Engineer: The target is Loki profilin-3, from Archaea: MEEQKFHSLVKALNEHEGIEEVFLLNKDGSIIYKSGEFSLTDDEAKSILSAWKEKEPSLSFQNFRFAILKNDDLQLAAKNIGKGKGNIVGSITREGDYLIAHTRDEALILLEWSIFINKVAWS

The starting binder is this nanobody, with residues numbered sequentially along each chain: ELQLVESGGGLVQAGGSLTVSCAASGRTSGILVMGWSRQAPGKERELVAGIYDDGDAFYADSVKGRFTISRDNAKNTLYLQMNSLKPEDTAMYYCAAIKFGEGGGGGNYEFDYWGQGTQVTVSG

In silico complex, binder last:
Amino acid sequence: MEEQKFHSLVKALNEHEGIEEVFLLNKDGSIIYKSGEFSLTDDEAKSILSAWKEKEPSLSFQNFRFAILKNDDLQLAAKNIGKGKGNIVGSITREGDYLIAHTRDEALILLEWSIFINKVAWS
Amino acid sequence: ELQLVESGGGLVQAGGSLTVSCAASGRTSGILVMGWSRQAPGKERELVAGIYDDGDAFYADSVKGRFTISRDNAKNTLYLQMNSLKPEDTAMYYCAAIKFGEGGGGGNYEFDYWGQGTQVTVSG
């Protein structure tokens, strides 16, 4: 995916209030692009993708645990319980990369965010 | 059709201890997180504690060191041991859960399934 296309996807995601961090991972879990300045280590990124692909029950982002409610071949939906850290949602892209966003429950809730990121990833 | 039923509430003296329990029945497969929230009269419902299916637990700051959450996955039963109870712990205590594949419809960072509650009253 070209960087300009990534920025257009981030812009599309921001159509709804509540987008915090967005990043793109390749099939190996390497960080391709990030939406801004935020903490995301290579080990953290690989661990998130592994939890998605290996159907694990939870993931960690910025030292907070998110319960994974969906991690099939196409989508990721995870929710932080009890600490107000929102959601981690993801969708595979047309190129076979992994678009992931940290979201708040403002305009949309977890299920709606997971559907929306999938629509954006395939636009 | 996941059902959560609390029990074990009652009246207890300040400084005392009490255990409340929650039995899960019906469609219990896929329960990832169970927890306790409480609501005192005229106050908003607040998280007390939660526990993942692997035993990883988390607590509100107001109860850390006094309350212990545990869960028996084989029995689909959740426990909250409350020690060093204070009058401000007086509330209706609700059992709550999140399930894999059925969650995400709740409010901001809330559990999706709720019991009817058990009253805990701390006097003195």

Analyst: However plausible they seem, all the structures and binding effects here are predictions, not measurements.

Engineer: The first mutant is Y52D+F58A+G101D. In the binder's CDR2, Y52 rests against target R65 and F58 against target I81, while G101 in CDR3 forms a backbone-to-backbone hydrogen bond with target L69. Is this mutant predicted to bind worse than the starting design?

Analyst: Yes, far worse, so the start remains the incumbent. No reliable bound structure emerges. Removing two aromatic rings and putting a charge near a target leucine could each hurt, but their effects can't be separated here.

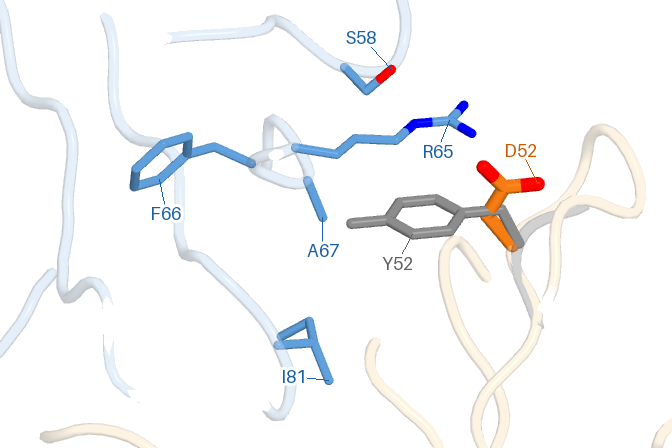
Binder Y52D overlaid on the earlier pose near target R65, A67 and I81, with the old side chain gray, the new one orange and target residues blue. Each close-up shows one of several predicted models, with close polar atoms joined by dashes; some don't hold up in repeat predictions, and the text doesn't count them.

Engineer: Binder D54 forms a salt bridge with target R65, F100 grazes target I68 and N71, and Y109 has no consistent contact. Estimate whether D54I+F100P+Y109Q improves, impairs or maintains binding.

Analyst: It likely impairs binding severely, and the mutant can't be placed with confidence. Isoleucine cannot pair with arginine's charge, and proline may distort the CDR3 backbone, so either could contribute.

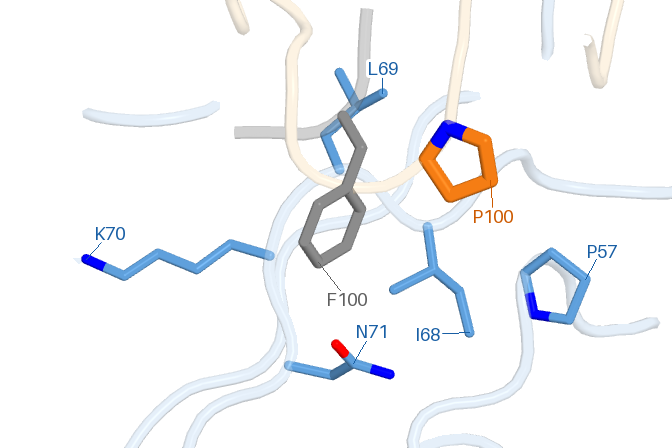
Binder F100P beside target I68, L69, K70 and N71.

Engineer: Binder D56 also makes a salt bridge to target R65. Would D56F tighten or loosen the grip on the target?

Analyst: Loosen it, according to the prediction, which leaves the binding geometry uncertain. A phenyl ring can stack against arginine, but here that apparently doesn't make up for losing a negative charge.

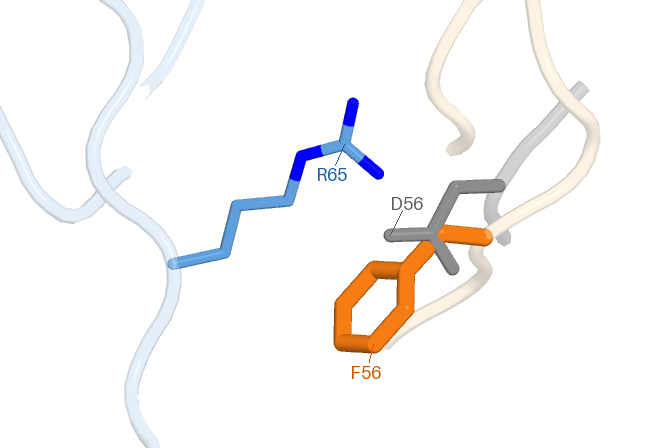
Binder D56F with target R65.

Engineer: Take Y52D+G107N+F111W. Binder Y52 lies against target R65, G107 skims target K79 and D105, and F111 presses on target I81. Hypothetically, would this make the binder worse or better?

Analyst: Much worse, as modelled, with no dependable pose. Aspartate gives up tyrosine's broad face, and tryptophan may be too large for the space beside target I81, though neither explanation is tested separately here.

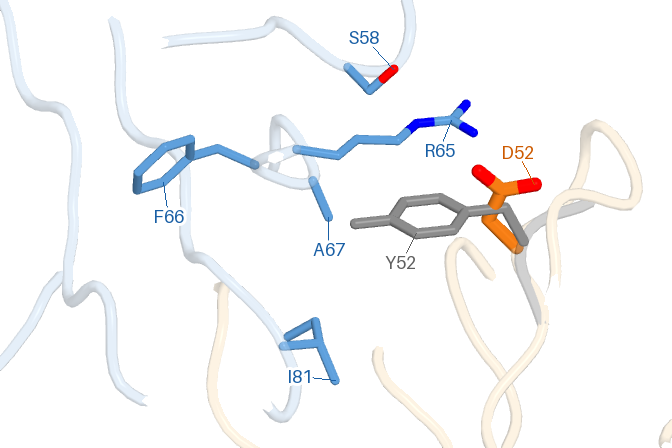
Binder Y52D superimposed on the earlier pose, among target S58, R65, F66, A67 and I81.

Engineer: Y52I+G105F replaces the binder's ring on target R65 and a CDR3 glycine that brushes target I109. Is it expected to bind worse than the incumbent?

Analyst: Yes, by a wide margin, and its placement is unresolved. A branched aliphatic side chain may be a poor substitute for a flat ring against arginine, but the new bulk in CDR3 could also be responsible.

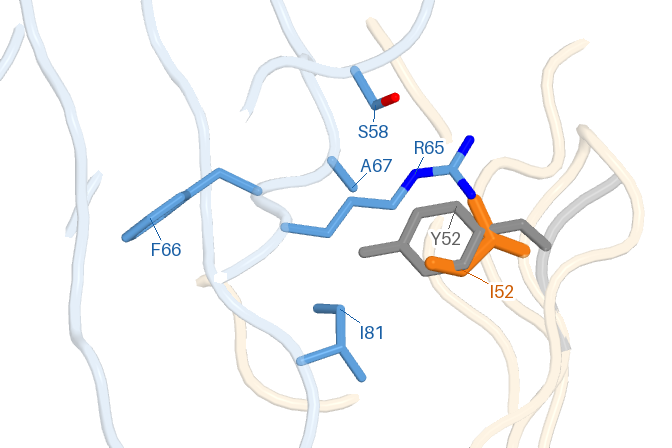
Binder Y52I laid onto the earlier pose, near target R65, F66 and A67.

Engineer: Binder D56 pairs with target R65, F100 lightly touches target I68 and N71, and D112 has no stable partner on the target. Estimate the effect of D56G+F100L+D112L on binding.

Analyst: It likely impairs it greatly, leaving no trustworthy complex to inspect. Losing the salt bridge is a plausible part of the cause, as with D56F, and the other mutations may add to the damage.

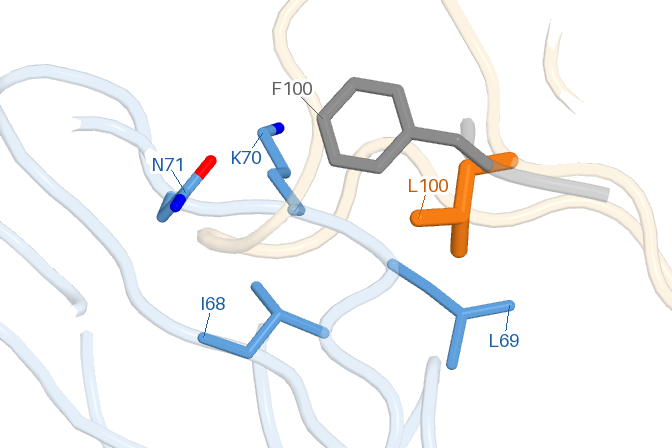
Binder F100L overlaid on the earlier pose, alongside target I68, L69, K70 and N71.

Engineer: In CDR3, binder I98 nestles against target L69 and I81. Would I98L tighten or loosen the grip?

Analyst: Tighten it, the prediction says, and I98L becomes the incumbent. Leucine touches the same target residues, so the contacts alone don't explain the gain. Moving the branch point farther from the backbone may let an equally hydrophobic side chain fit this patch more comfortably.

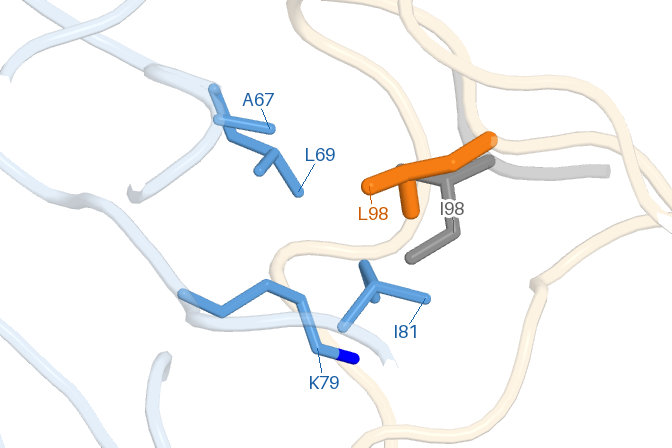
Binder I98L among target A67, L69, K79 and I81.

Engineer: With L98 in place, binder Y52 contacts both R65 and A67 on a target strand. Hypothetically, would Y52L alone make binding worse or better?

Analyst: Far worse in the prediction, with no convincing pose. This isolates the tyrosine and suggests that hydrophobicity is not enough. Its flat ring probably suits the arginine's planar end and the nearby alanine methyl, although its hydroxyl could matter too.

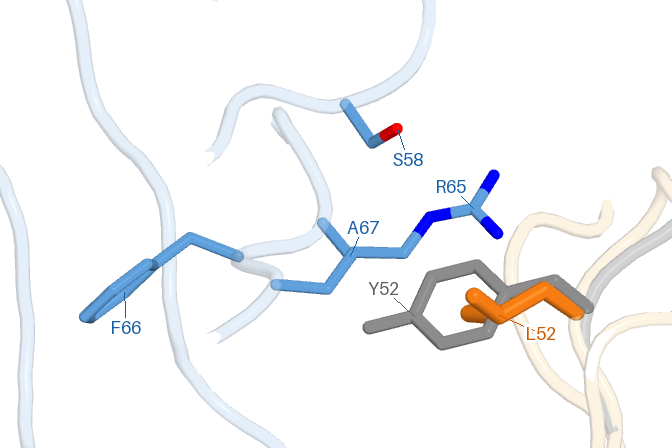
Binder Y52L superimposed on the earlier pose, facing target S58, R65, F66 and A67.

Engineer: Binder L32, in CDR1, now touches target P57, A67 and L69, while Y109 leans on target G84. Is L32I+Y109M worse at binding than the incumbent?

Analyst: No, it's predicted to be better, and both mutations carry forward. I32 keeps only the contact with target A67, and M109 has no persistent contact. Elsewhere, binder F100 gains packing against target N71, while binder F58 loses it against target G82. The loops may settle more favorably overall, but neither mutation can take the credit alone.

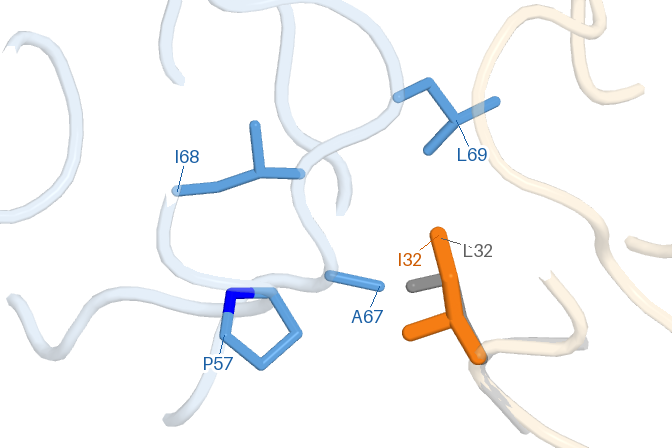
Binder L32I near target P57, A67, I68 and L69.

Engineer: Y52D+G104M changes the binder's tyrosine on target R65 and A67, plus a glycine that skirts target K79 and I109. Do you estimate that it improves, impairs or maintains binding?

Analyst: It likely impairs it sharply, and no pose is well supported. Given Y52L, losing the tyrosine could be sufficient. Another negative charge near target R65 doesn't appear to compensate.

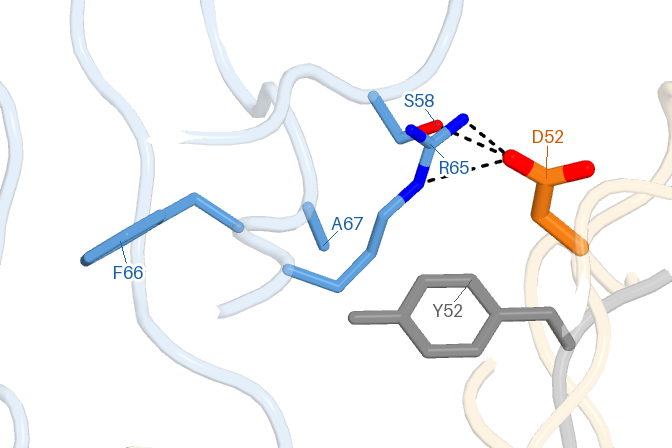
Binder Y52D with target S58, R65, F66 and A67.

Engineer: Binder Y52 covers target R65 and A67, Y59 just reaches target K83, and G106 brushes target K79 and D105. Would Y52A+Y59W+G106L tighten or loosen the grip?

Analyst: The computed grip is much looser, and the new contacts can't be assigned reliably. Alanine removes nearly all of the tyrosine's packing surface, a likely cause, though the two enlarged side chains might also interfere.

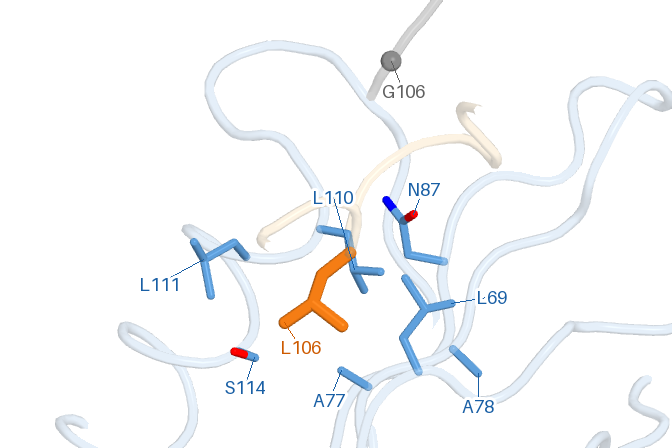
Binder G106L laid onto the earlier pose, near target L69, A77, L110 and L111.

Engineer: Binder F100 now lies along target I68, L69, K70 and N71. E102 only grazes target L69, and G103 grazes target L69, L110 and L111. Hypothetically, would F100S+E102G+G103R make binding worse or better?

Analyst: Better, as modelled, so all three join the incumbent. S100 and G102 make only slight contact with target L69, and R103 keeps the glycine's faint contacts. Binder I32 gains packing against target P57. The phenylalanine seems dispensable in this combination. A change in loop shape or a more positive CDR3 might help, but the contacts don't settle why.

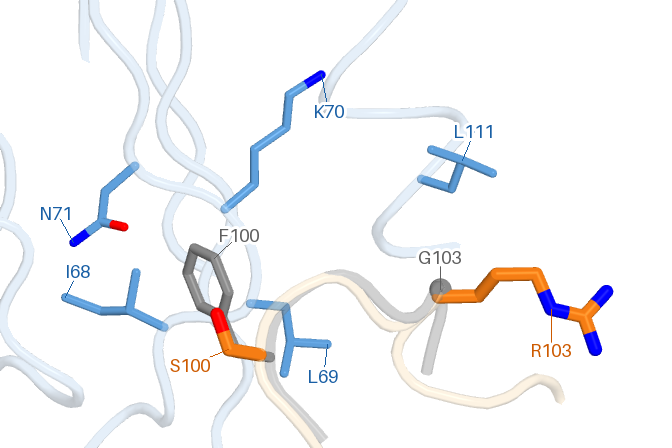
Binder F100S and G103R with target I68, L69, K70, N71 and L111.

Engineer: Binder S100 and G102 sit at the fringe of target L69, and E110 hydrogen-bonds to the backbone of target G82. Is S100I+G102S+E110M predicted to bind worse than the incumbent?

Analyst: Yes, far worse. Yet I100 packs against target L69, S102 still skims it, and M110 meets target I81 in place of the old hydrogen bond. The backbones of binder R103, G104 and G105 even gain hydrogen bonds to target L111, L110 and K79, respectively. These contacts don't account for the drop. Perhaps the loop must adopt a strained shape to make them.

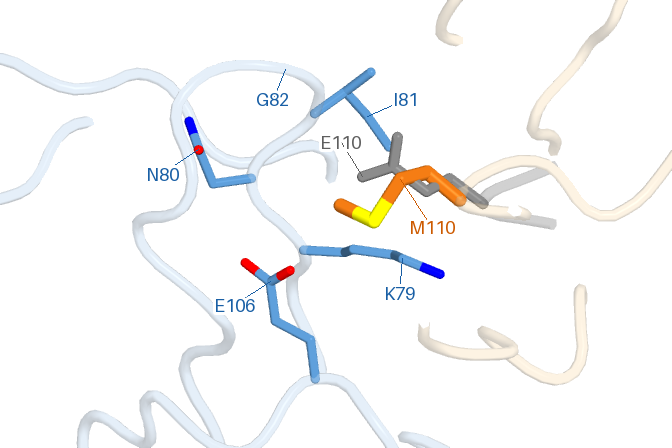
Binder E110M beside target K79, N80, I81 and G82.

Engineer: Binder I32 rests on target P57 and A67, and Y52 on target R65 and A67. Estimate whether I32L+Y52E improves, impairs or maintains binding.

Analyst: It likely impairs it heavily, with no credible bound arrangement. Earlier incumbents accommodate leucine at binder position 32, so suspicion falls mainly on exchanging the ring for a flexible, charged glutamate.

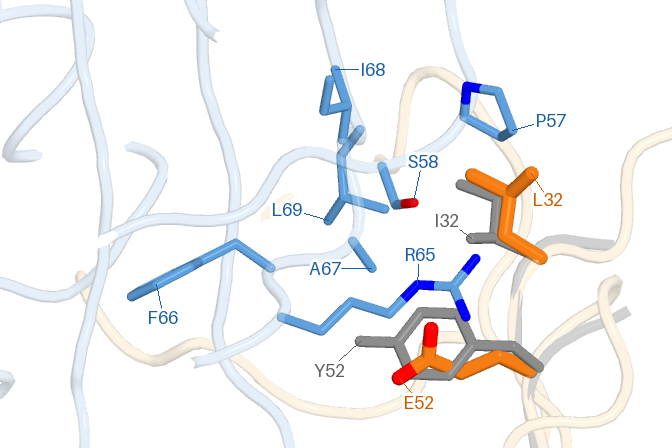
Binder Y52E and I32L overlaid on the earlier pose, near target P57, R65, A67 and L69.

Engineer: Binder G101 holds target L69 through a hydrogen bond between their backbones. Would G101A tighten or loosen the grip?

Analyst: It's expected to loosen it, although the hydrogen bond survives. Glycine allows backbone angles and close approaches that alanine resists, so the added methyl may make it costlier to lie against this target strand.

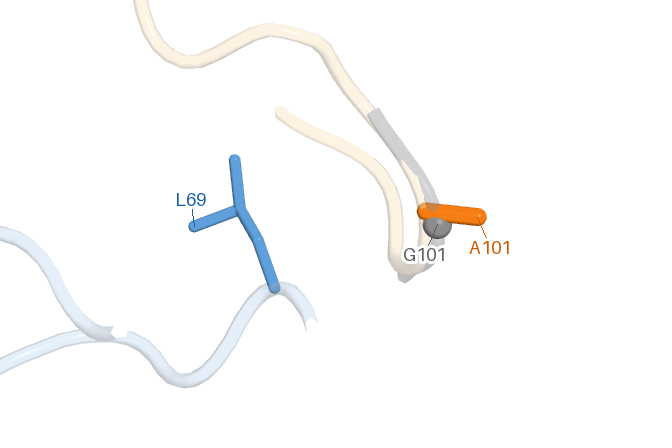
Binder G101A next to target L69.

Engineer: Binder K99, in CDR3, has only a glancing contact with target L69. Hypothetically, would K99Y make binding worse or better?

Analyst: Much worse, by the prediction. Tyrosine's contact with target L69 is just as marginal, so the interface offers no explanation. The lysine may matter for the loop's own shape or charge.

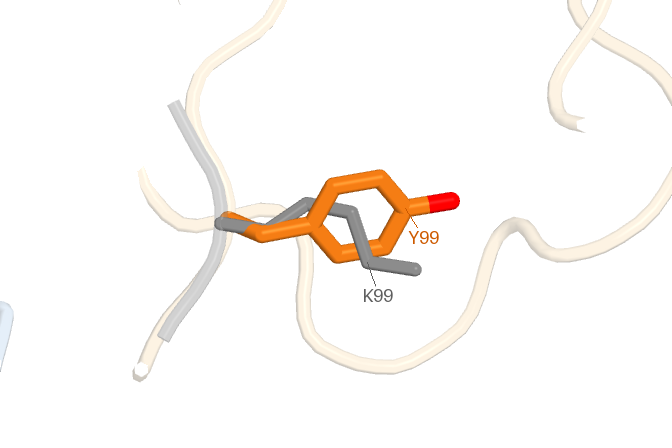
Binder K99Y, with no target residue near enough to be drawn.

Engineer: Binder Y52 sits against target R65 and A67, G102 brushes target L69, and E110 bonds to the backbone of target G82. Is Y52E+G102Q+E110Y worse at binding than the incumbent?

Analyst: Yes, predicted binding is far worse, and the pose is uncertain. That matches every other mutant lacking Y52, so it says little about the two CDR3 mutations.

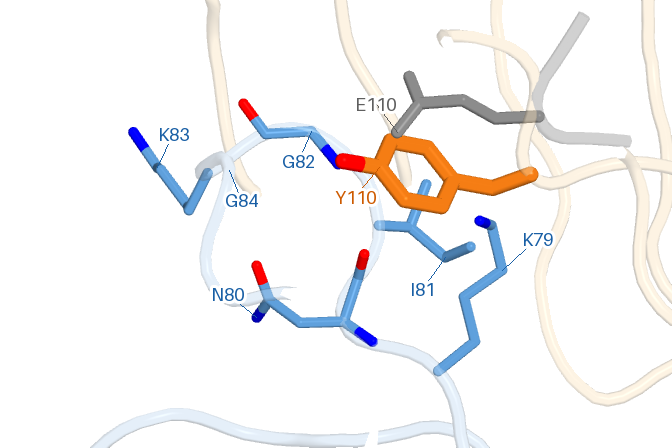
Binder E110Y superimposed on the earlier pose, along target K79 through G84.

Engineer: E110H alone replaces the binder glutamate that hydrogen-bonds to target G82. What is your estimate: does it improve, impair or maintain binding?

Analyst: It likely maintains it, and the incumbent keeps E110. Histidine lies against target K79, I81 and G82, but the hydrogen bond disappears and binder F111 loses its packing on target I81. The gains and losses may roughly cancel.

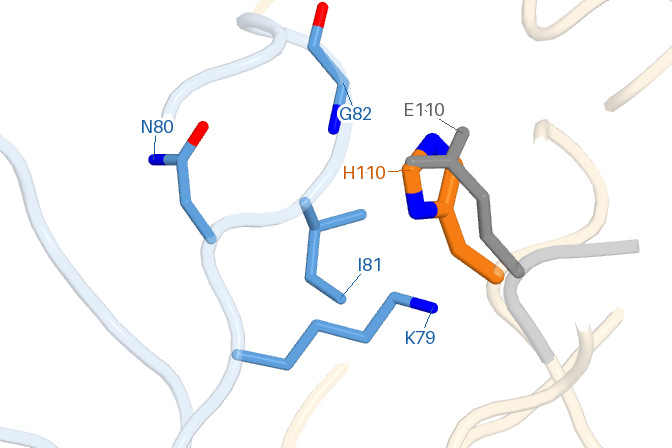
Binder E110H with target K79, N80, I81 and G82.

Engineer: Which design ranks best overall?

Analyst: The one carrying L32I+I98L+F100S+E102G+G103R+Y109M. It has a confidently modelled interface and is predicted to bind far better than the start.

Its sequence is: ELQLVESGGGLVQAGGSLTVSCAASGRTSGIIVMGWSRQAPGKERELVAGIYDDGDAFYADSVKGRFTISRDNAKNTLYLQMNSLKPEDTAMYYCAALKSGGRGGGGNMEFDYWGQGTQVTVSG

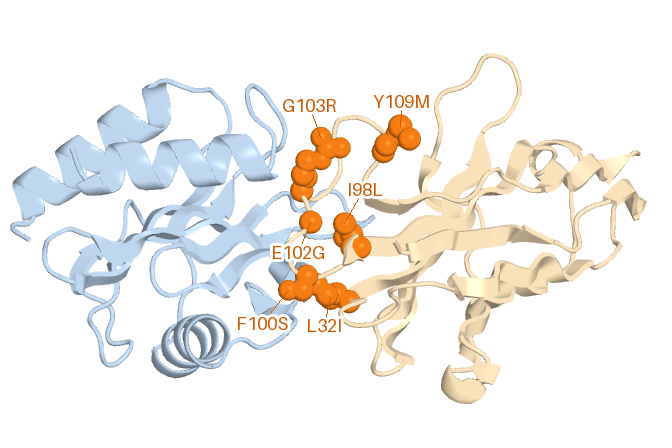
The whole final complex, with the target pale blue, the binder pale orange and side chains that differ from the start as orange spheres.

Engineer: What does this target want from a binder?

Analyst: Around target R65 and A67, the predictions favor a tyrosine at binder position 52, with D54 and D56 supplying salt bridges to the arginine. Single mutations support Y52 and D56, while the case for D54 is less direct.

At target L69 and I81, they favor hydrophobic packing, with leucine preferred to isoleucine at binder position 98, and a glycine at 101 to meet the strand's backbone. Binder F58 and F111 add rings against target I81, I32 covers target P57 and A67, and framework L47 rests on target G82, though none of these is tested alone. Binder position 110 accepts either a hydrogen-bonding glutamate or a packing histidine.

The predictions argue against small, aliphatic or acidic replacements for binder Y52, while other aromatics there remain untested. They also disfavor phenylalanine at 56, tyrosine at 99 and even alanine at 101. Extra CDR3 contacts are no guarantee of better predicted binding, since a mutant can gain several and still rank far lower.